Nanobody mutations against a ClpX-type ZB domain-containing protein

The target is a ClpX-type ZB domain-containing protein from Clostridia, or possibly one domain of it: MPHCKKCGRPLEPIEIALTKKLINRASTEYMCLTCLSDFFKVSEQLLLDKAEEFRKQGCGLFTSFPQ

The starting nanobody, numbered sequentially like the target, is: QVQLQESGGGLVQPGGSLRLSCAASGLTDSLPLMGWFRQAPGKEREFVAMISLLLGPTDYADSVKGRFTISRDNGKNTVYLQMDSLKPEDTAVYYCAASRSYYPEGEFEGRADSWGQGTQVTVSS

Computed backbone of the complex, before any changes:
Amino acid sequence: MPHCKKCGRPLEPIEIALTKKLINRASTEYMCLTCLSDFFKVSEQLLLDKAEEFRKQGCGLFTSFPQ
Amino acid sequence: QVQLQESGGGLVQPGGSLRLSCAASGLTDSLPLMGWFRQAPGKEREFVAMISLLLGPTDYADSVKGRFTISRDNGKNTVYLQMDSLKPEDTAVYYCAASRSYYPEGEFEGRADSWGQGTQVTVSS
């Protein structure tokens, strides 16, 4: 079970996908939605909305789970 | 890999405006970070502005906040630096930079993957 590198909580697949997409595709360390929100200074909802946009655009990082 | 081409530099009077452009080409798929640095003669290169190309947030050096605006073309890997209320202290060579990883301001310069050749901005009274 991957954990957030900042706060240590367990991660959902979408949080791993968002880290890979927004920071580095090759990353092996990931952040939870809250820590990504703090890192980018945007709301958690904006991050979730963006993940849906990436999924609709065909990004494979986001196509393997329902959201 | 990523090639950067700046344009838009020139000579301008104090209080004037310029808009710099930086076009990224090559392996630009999902490029997350672009920005601008500048170097005045005899000084170290300093951060000016950066933007997340994939998410949108921007950040600026304190010395340019409220006067400079970084933006991007919708759907393209071209960024702009709109420079308003220019001062003689803004005279420098301006460099575009890009990274295949997103870094916060303090880490970006040391981790940039690509740099443009620079464009001269001169603010002269």
């Amino acid at each position: 079970m991957p954990h957030c590198k900042k706060c240590g909580r367990p991660l959902e697949p979408i949080e791993i996908a968002l880290t890979k997409k927004l920071i580095n595709r090759a990353s092996t360390e990931y952040m939870c939605l809250t820590c990504l929100s703090d890192f980018f200074k945007v709301s958690e909802q904006l991050l979730l909305d963006k993940a849906e946009e990436f999924r609709k655009q065909g990004c494979g990082l986001f196509t393997s789970f329902p959201q | 890999q990523v090639q950067l081409q700046e344009s838009g530099g020139g000579l301008v009077q104090p209080g004037g405006s310029l808009r710099l452009s930086c076009a990224a080409s090559g392996l630009t798929d999902s490029l997350p970070l672009m920005g601008w640095f500048r170097q005045a003669p005899g000084k170290e290169r300093e951060f000016v502005a950066m933007i997340s190309l994939l998410l949108g947030p921007t950040d600026y050096a304190d010395s340019v906040k409220g006067r400079f605006t970084i933006s991007r073309d919708n759907g393209k890997n071209t960024v702009y630096l709109q420079m308003d209320s220019l001062k003689p202290e803004d005279t420098a060579v301006y460099y575009c930079a890009a990274s295949r990883s997103y870094y916060p301001e303090g880490e970006f310069e040391g981790r940039a993957d690509s740099w443009g050749q620079g464009t001269q901005v001169t603010v002269s009274s």

All structures and binding outcomes here are computed, and none is measured.

Introduce P104→R in the binder's CDR3 and what you get is a large predicted decline in binding. P104 rests against the target's F39. The arginine keeps that contact and adds a hydrogen bond to the F39 backbone, but it brings a positive charge near the target's K41. Repulsion, perhaps with the loss of proline's rigidity, may outweigh the new bond. The starting design stays.

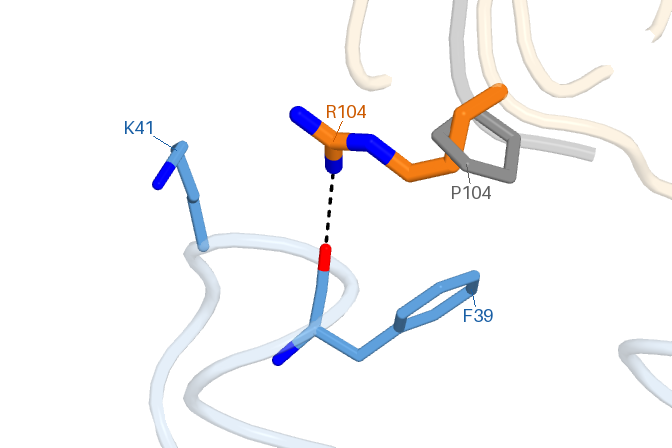
P104→R beside the target's F39 and K41, with the old side chain gray, the new one orange and target residues blue. Only one of the repeated predictions is pictured each time, with dashes for its possible hydrogen bonds; the description keeps to bonds found in a majority of the models.

The binder is altered by G56→D and P57→K in CDR2 and R100→N in CDR3. Its modelled grip on the target is thereby loosened. D56 grazes the target's K50, K57 lies against its K41 and V42, and N100 stays as peripheral as the arginine. The binder's L54 gains the target's F54, but S30 loses its hydrogen bond to the target's K21, and L55 leaves the target's L46. These losses may matter, though no single mutation can be blamed. None is kept.

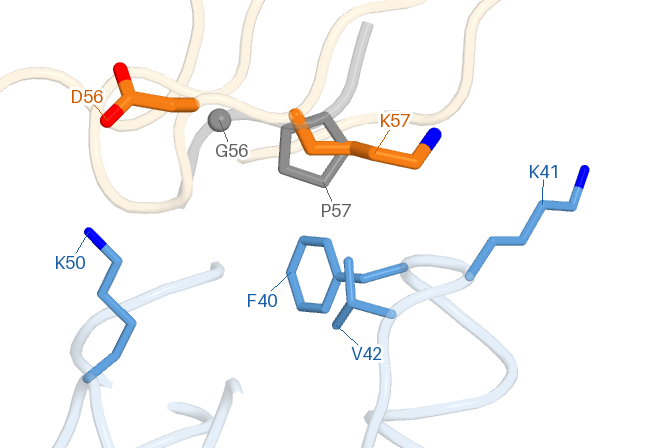
P57→K and G56→D with the target's F40, K41, V42 and K50.

S101→A, in CDR3, is expected to improve binding. The serine touches and hydrogen-bonds to N24, in a target loop, while alanine keeps only the touch. Elsewhere, the binder's P104 leaves the target's F39, and framework residue R72 nears the like-charged target K50. The contacts do not explain the gain, although a hydroxyl can cost more to strip of water than its hydrogen bond repays. This mutant becomes the best design so far.

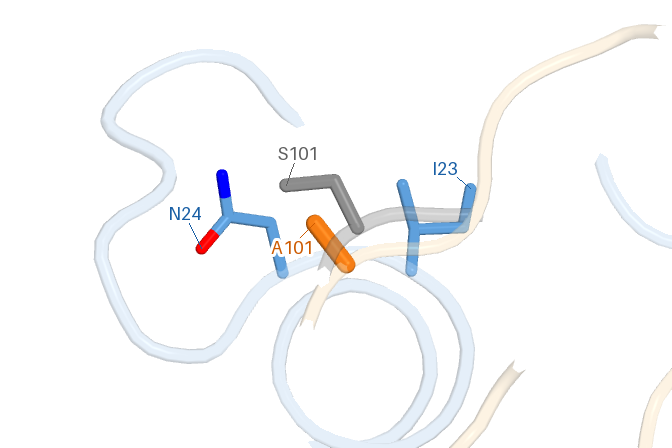
S101→A with the target's I23 and N24.

Where G56→D is made alone, this binder's predicted affinity falls sharply. Neither residue holds a steady contact with the target, but the neighboring P57 loses the target's V42. Glycine allows backbone angles that other residues resist, so the aspartate may distort CDR2. Why the earlier mutant containing it suffers less is unclear. G56 stays.

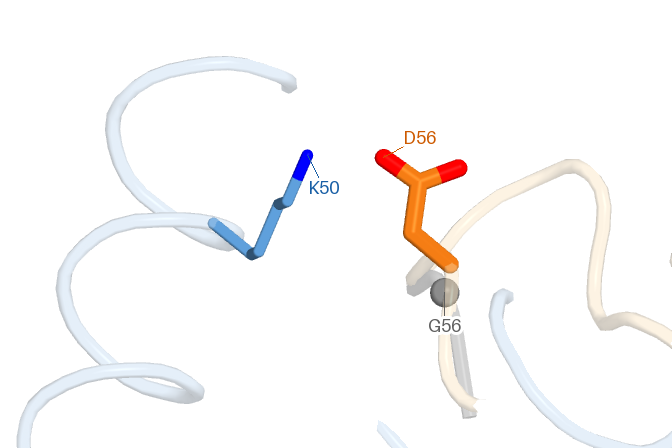
G56→D with the target's K50.

The pairing of L54→Q in CDR2 with A101→M is worth a look, because it impairs predicted binding. The leucine lies against the target's K21 and L22. Glutamine keeps L22 but trades the K21 packing for a hydrogen bond, while methionine touches the target's N24 as alanine does. The binder's D29 gains a salt bridge to the target's R25, and P57 loses the target's V42. The new polar bonds apparently fail to repay the lost packing. Both mutations are dropped.

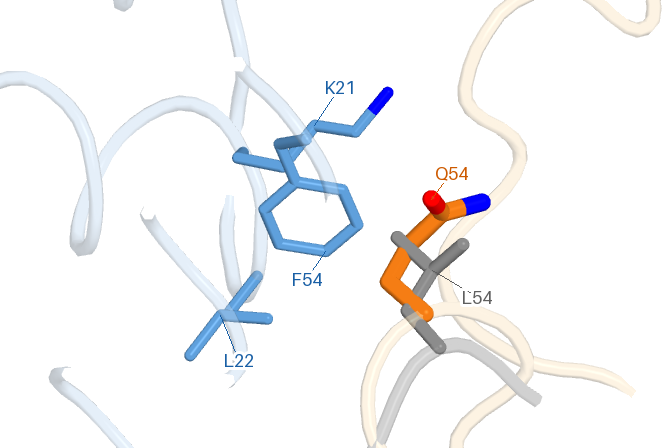
L54→Q with the target's K21, L22 and F54.

Introduce S30→V in CDR1 together with L54→W and P57→N, and the model gives a decline in binding. Tryptophan keeps the target's K21 and L22, reaches its F54 and hydrogen-bonds to the K21 backbone. Asparagine swaps packing against the target's F40 for a bond to its backbone, and the binder's P104 regains the target's F39. However, valine forfeits the serine's hydrogen bond to K21, and the binder's L55 loses the target's L46. The cost cannot be assigned to one mutation, and the set is discarded.

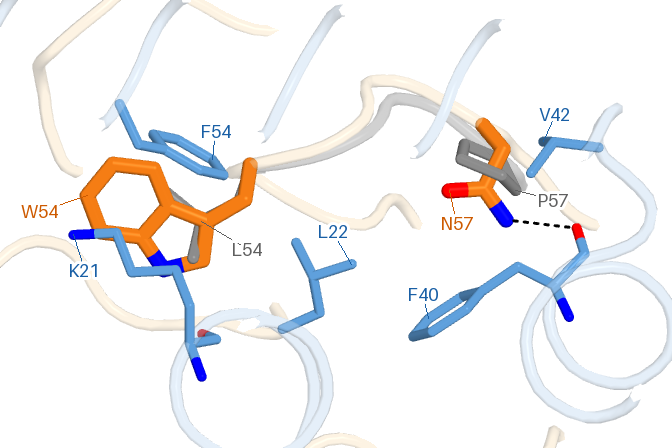
L54→W and P57→N with the target's K21, L22, F40, V42 and F54.

The binder is altered by P32→I in CDR1 and S52→H in CDR2. Its predicted grip is thereby tightened. Both old residues only skim the target. Isoleucine now sits against the target's L22, and histidine meets L22 and F40 while hydrogen-bonding to the L22 backbone. The binder's L54 also gains the target's F54 and a backbone hydrogen bond to its K50, and R72 moves away from that lysine. The larger side chains probably fill space around a hydrophobic patch. They share the credit and join A101 in the best design so far.

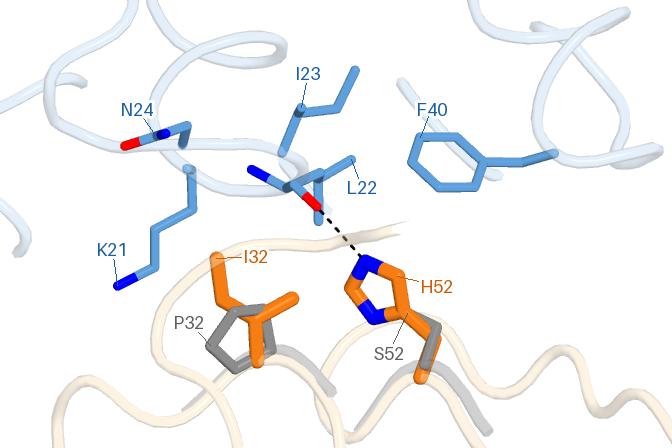
P32→I and S52→H with the target's K21, L22, I23, N24 and F40.

H52→R with L54→T is expected to weaken binding greatly. Arginine holds none of the histidine's contacts. Threonine retains the target's F54 and the backbone bond to K50, but gives up K21 and L22. The binder's L55 also loses the target's L47, although S30 picks up its R25. Neither new side chain covers the target's L22, a plausible reason for the drop. Neither is kept.

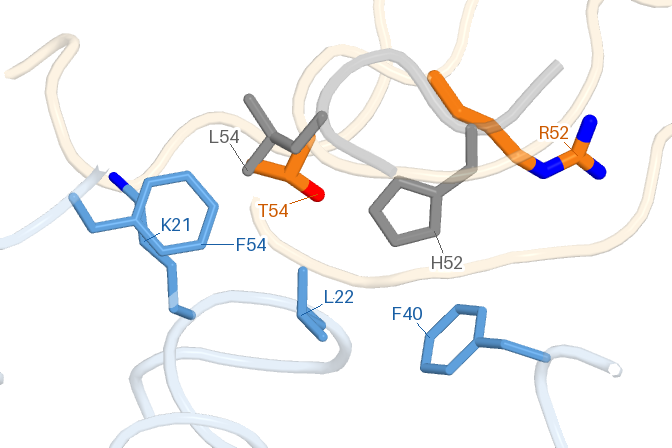
L54→T and H52→R with the target's K21, L22, F40 and F54.

Where L54→D and L55→V are made together, computed affinity drops steeply. Aspartate loses the target's K21 and sets a charge against its hydrophobic L22 and F54. The binder's L55 normally reaches into a cluster formed by the target's L22, F40, V42, L46 and L47, and the shorter valine misses V42 and L47. The best design so far is unchanged.

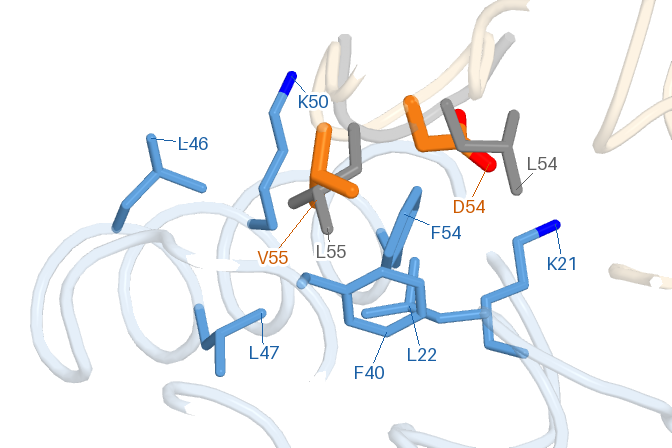
L55→V and L54→D with the target's K21, L22, F40, L46, L47, K50 and F54.

L54→D by itself impairs predicted binding to the target. The aspartate keeps the backbone bond to the target's K50 and the contact with its F54, but loses K21 and L22. Despite the nearby lysines it forms no salt bridge, so this spot seems to reward nonpolar surface over opposite charge. The decline is milder than with L55→V included, which suggests that shortening L55 carries its own cost. The mutation is dropped.

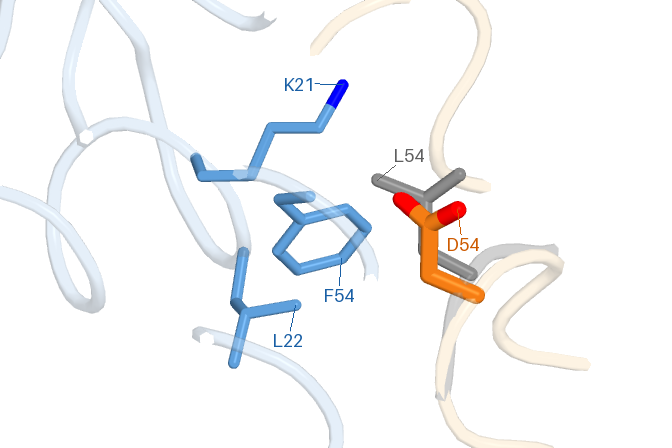
L54→D with the target's K21, L22 and F54.

Introduce L54→V, P57→D and, in CDR3, Y102→W, and the prediction is a large decline in binding. Valine loses the target's K21 and the backbone bond to K50, while aspartate remains as marginal as the proline. Tryptophan keeps the tyrosine's backbone-to-backbone hydrogen bond with the target's I23 and its contacts with F39 and F40, but no longer nestles against I23. The binder's L55 also loses the target's L46 and L47. Packing thins in both loops, which may explain the result, and all are rejected.

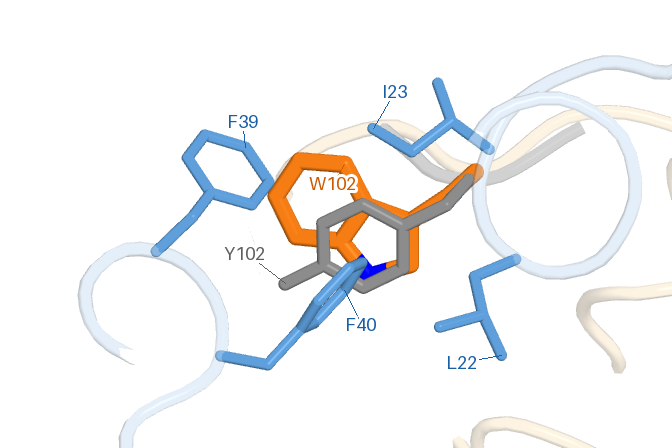
Y102→W with the target's L22, I23, F39 and F40.

The binder is altered by D29→S in CDR1, L54→F and P57→V. Its modelled hold is thereby strengthened. Position 29 has no steady contact before or after, and position 57 still only brushes the target's F40 and V42. Phenylalanine keeps the leucine's partners, the target's K21, L22 and F54, along with the backbone bond to K50. The binder's L55 loses the target's L46, and Y102 loses its packing against I23. The contacts leave the gain unexplained; the ring may cover the same patch more fully, but that is not tested alone. All three mutations enter the best design so far.

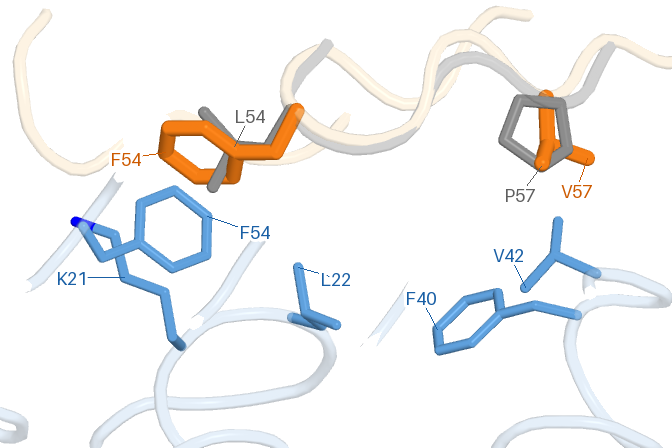
L54→F and P57→V with the target's K21, L22, F40, V42 and F54.

F54→P with Y102→S is expected to weaken binding severely. Proline keeps only the target's L22, losing K21, F54 and the backbone bond to K50. Serine preserves the backbone pairing with the target's I23 and touches that residue, but cannot reach F39 or F40. The binder's L55 gains the target's K50, apparently little compensation for removing both aromatic rings. The mutant is set aside.

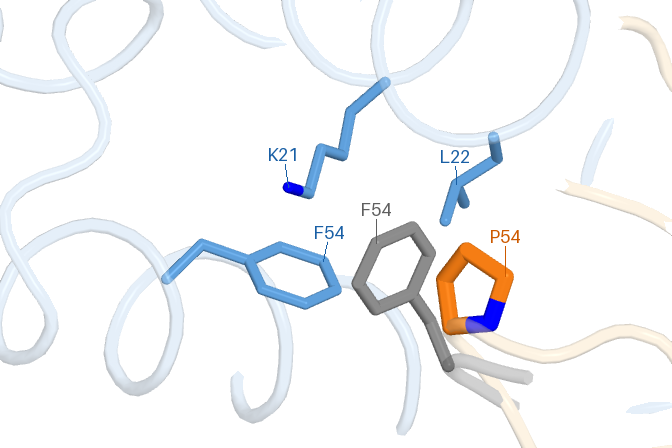
F54→P with the target's K21, L22 and F54.

Where F54→V and A101→L are made, predicted affinity slips a long way. Valine retains the target's L22, F54 and the K50 backbone bond, but falls short of K21. Leucine finds no partner beyond the target's N24, which alanine already touches. Lost coverage at 54, unhelpful bulk at 101, or both could be responsible. Neither mutation is carried forward.

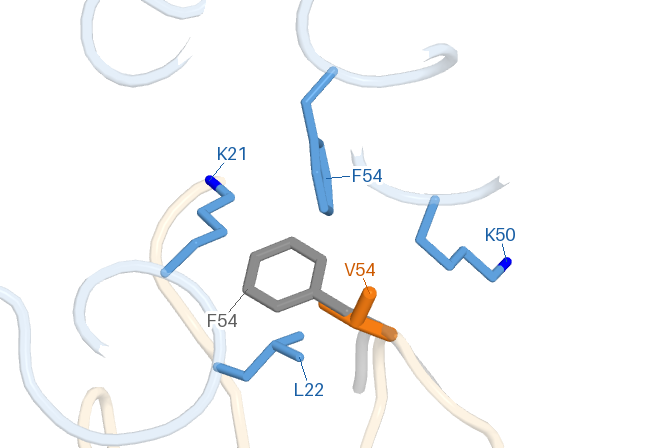
F54→V with the target's K21, L22, K50 and F54.

The combination of F54→I, V57→F and Y102→I badly impairs modelled binding. I54 keeps the ring's packing partners but loses the backbone bond to the target's K50. F57 settles against the target's F40, while the binder's H52 loses that contact, perhaps displaced. I102 keeps the backbone pairing and touches the target's I23 and F40, but misses F39. New contacts from the binder's S30 and I32 to the target's R25 and N24 do not rescue it, suggesting that fit matters beyond hydrophobicity alone. The set is dropped.

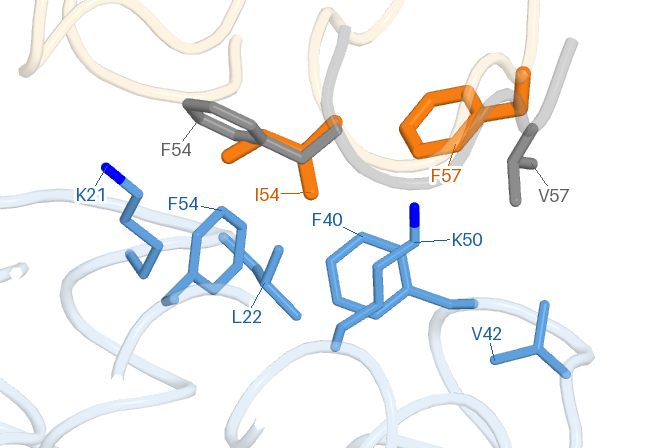
F54→I and V57→F with the target's K21, L22, F40, V42, K50 and F54.

Introduce I32→F, H52→N and A101→D, and what you get is a steep fall in predicted binding. The mutant cannot be placed reliably on the target, so its contacts are unknown. The old residues cover the target's L22, I23, N24 and F40. Extra bulk at 32, less reach at 52 or a charge at 101 could each upset that fit. The best design so far stands.

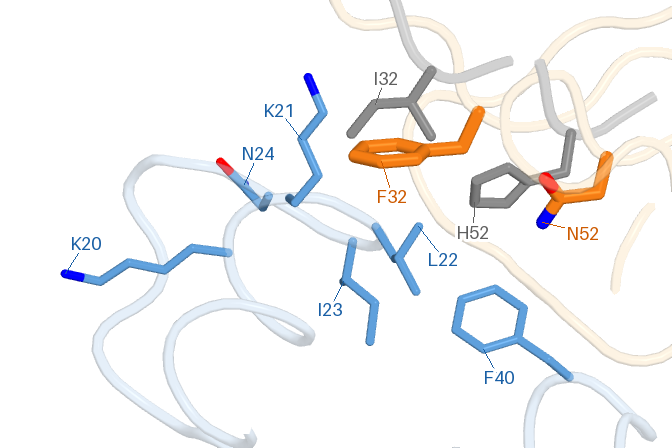
I32→F and H52→N with the target's K20, K21, L22, I23, N24 and F40.

The binder is altered by I32→V, F54→Y and L55→N. Its computed grip is thereby greatly loosened. The model finds no trustworthy arrangement for this complex, so any explanation is tentative. All the replaced residues touch the target's L22, and a polar asparagine seems poorly suited to the leucine's place among the target's L22, F40 and L47. None is kept.

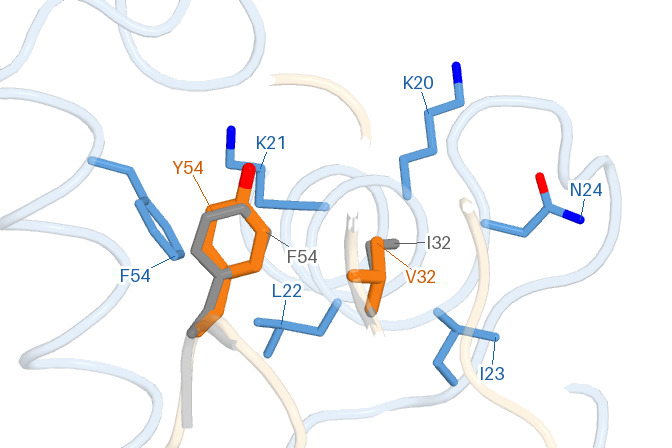
F54→Y and I32→V, laid onto the earlier design's pose, with the target's K20, K21, L22, I23, N24 and F54.

F54→Y with L55→F is expected to weaken binding substantially. Tyrosine keeps the target's K21 and F54 but loses L22 and the backbone bond to K50. F55 holds the leucine's partners and adds the target's V42, L46 and K50. The target's I23 loses packing from the binder's I32 and gains it from Y102. The larger ring at 55 may push its neighbor out of place, or the tyrosine hydroxyl may fit poorly; touching more residues does not ensure a better prediction. Both are rejected.

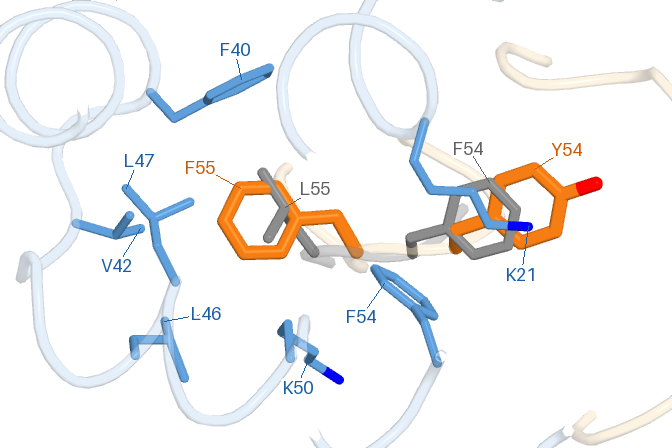
L55→F and F54→Y with the target's K21, F40, V42, L46, L47, K50 and F54.

The best design overall carries D29→S, P32→I, S52→H, L54→F, P57→V and S101→A. It is predicted to bind far better than the starting nanobody, and its interface is modelled with confidence. Its sequence is: QVQLQESGGGLVQPGGSLRLSCAASGLTSSLILMGWFRQAPGKEREFVAMIHLFLGVTDYADSVKGRFTISRDNGKNTVYLQMDSLKPEDTAVYYCAASRAYYPEGEFEGRADSWGQGTQVTVSS

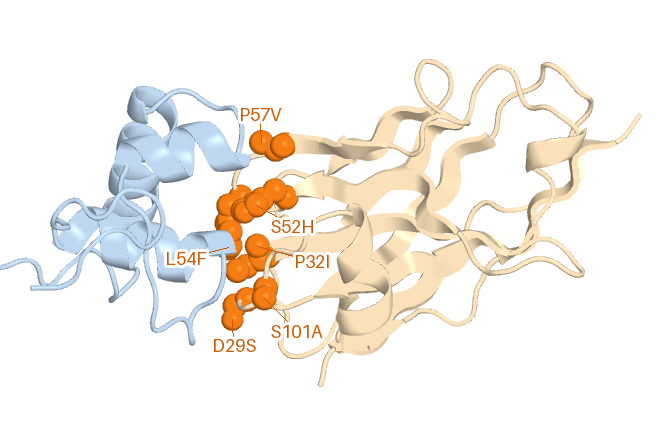
The whole final complex, with the target pale blue, the binder pale orange and side chains that differ from the start shown as orange spheres.

The predictions favor close, mostly nonpolar coverage of a helical target surface centered on L22 and F40. On the binder, that means isoleucine at 32 against the target's L22 and I23, and histidine at 52, which combines packing with a hydrogen bond to the L22 backbone. Position 54 does best with a hydrophobic side chain spanning the target's K21, L22 and F54 while its backbone bonds to K50, as phenylalanine does. Leucine at 55 suits the target's L22, F40 and L47. In CDR3, the favored residues are a small alanine at 101 beside the target's N24 and tyrosine at 102, which pairs with the I23 backbone and covers F39 and F40.

The predictions most directly disfavor aspartate at binder positions 54 and 56, arginine at 104 near the target's K41, and shortening L55. Mutants that replace H52 or Y102, or put a larger residue at 55 or 101, also fare worse, though always alongside other mutations. Added hydrogen bonds and salt bridges are not enough to offset the losses in the mutants that gain them, so the predictions favor preserving the hydrophobic fit first.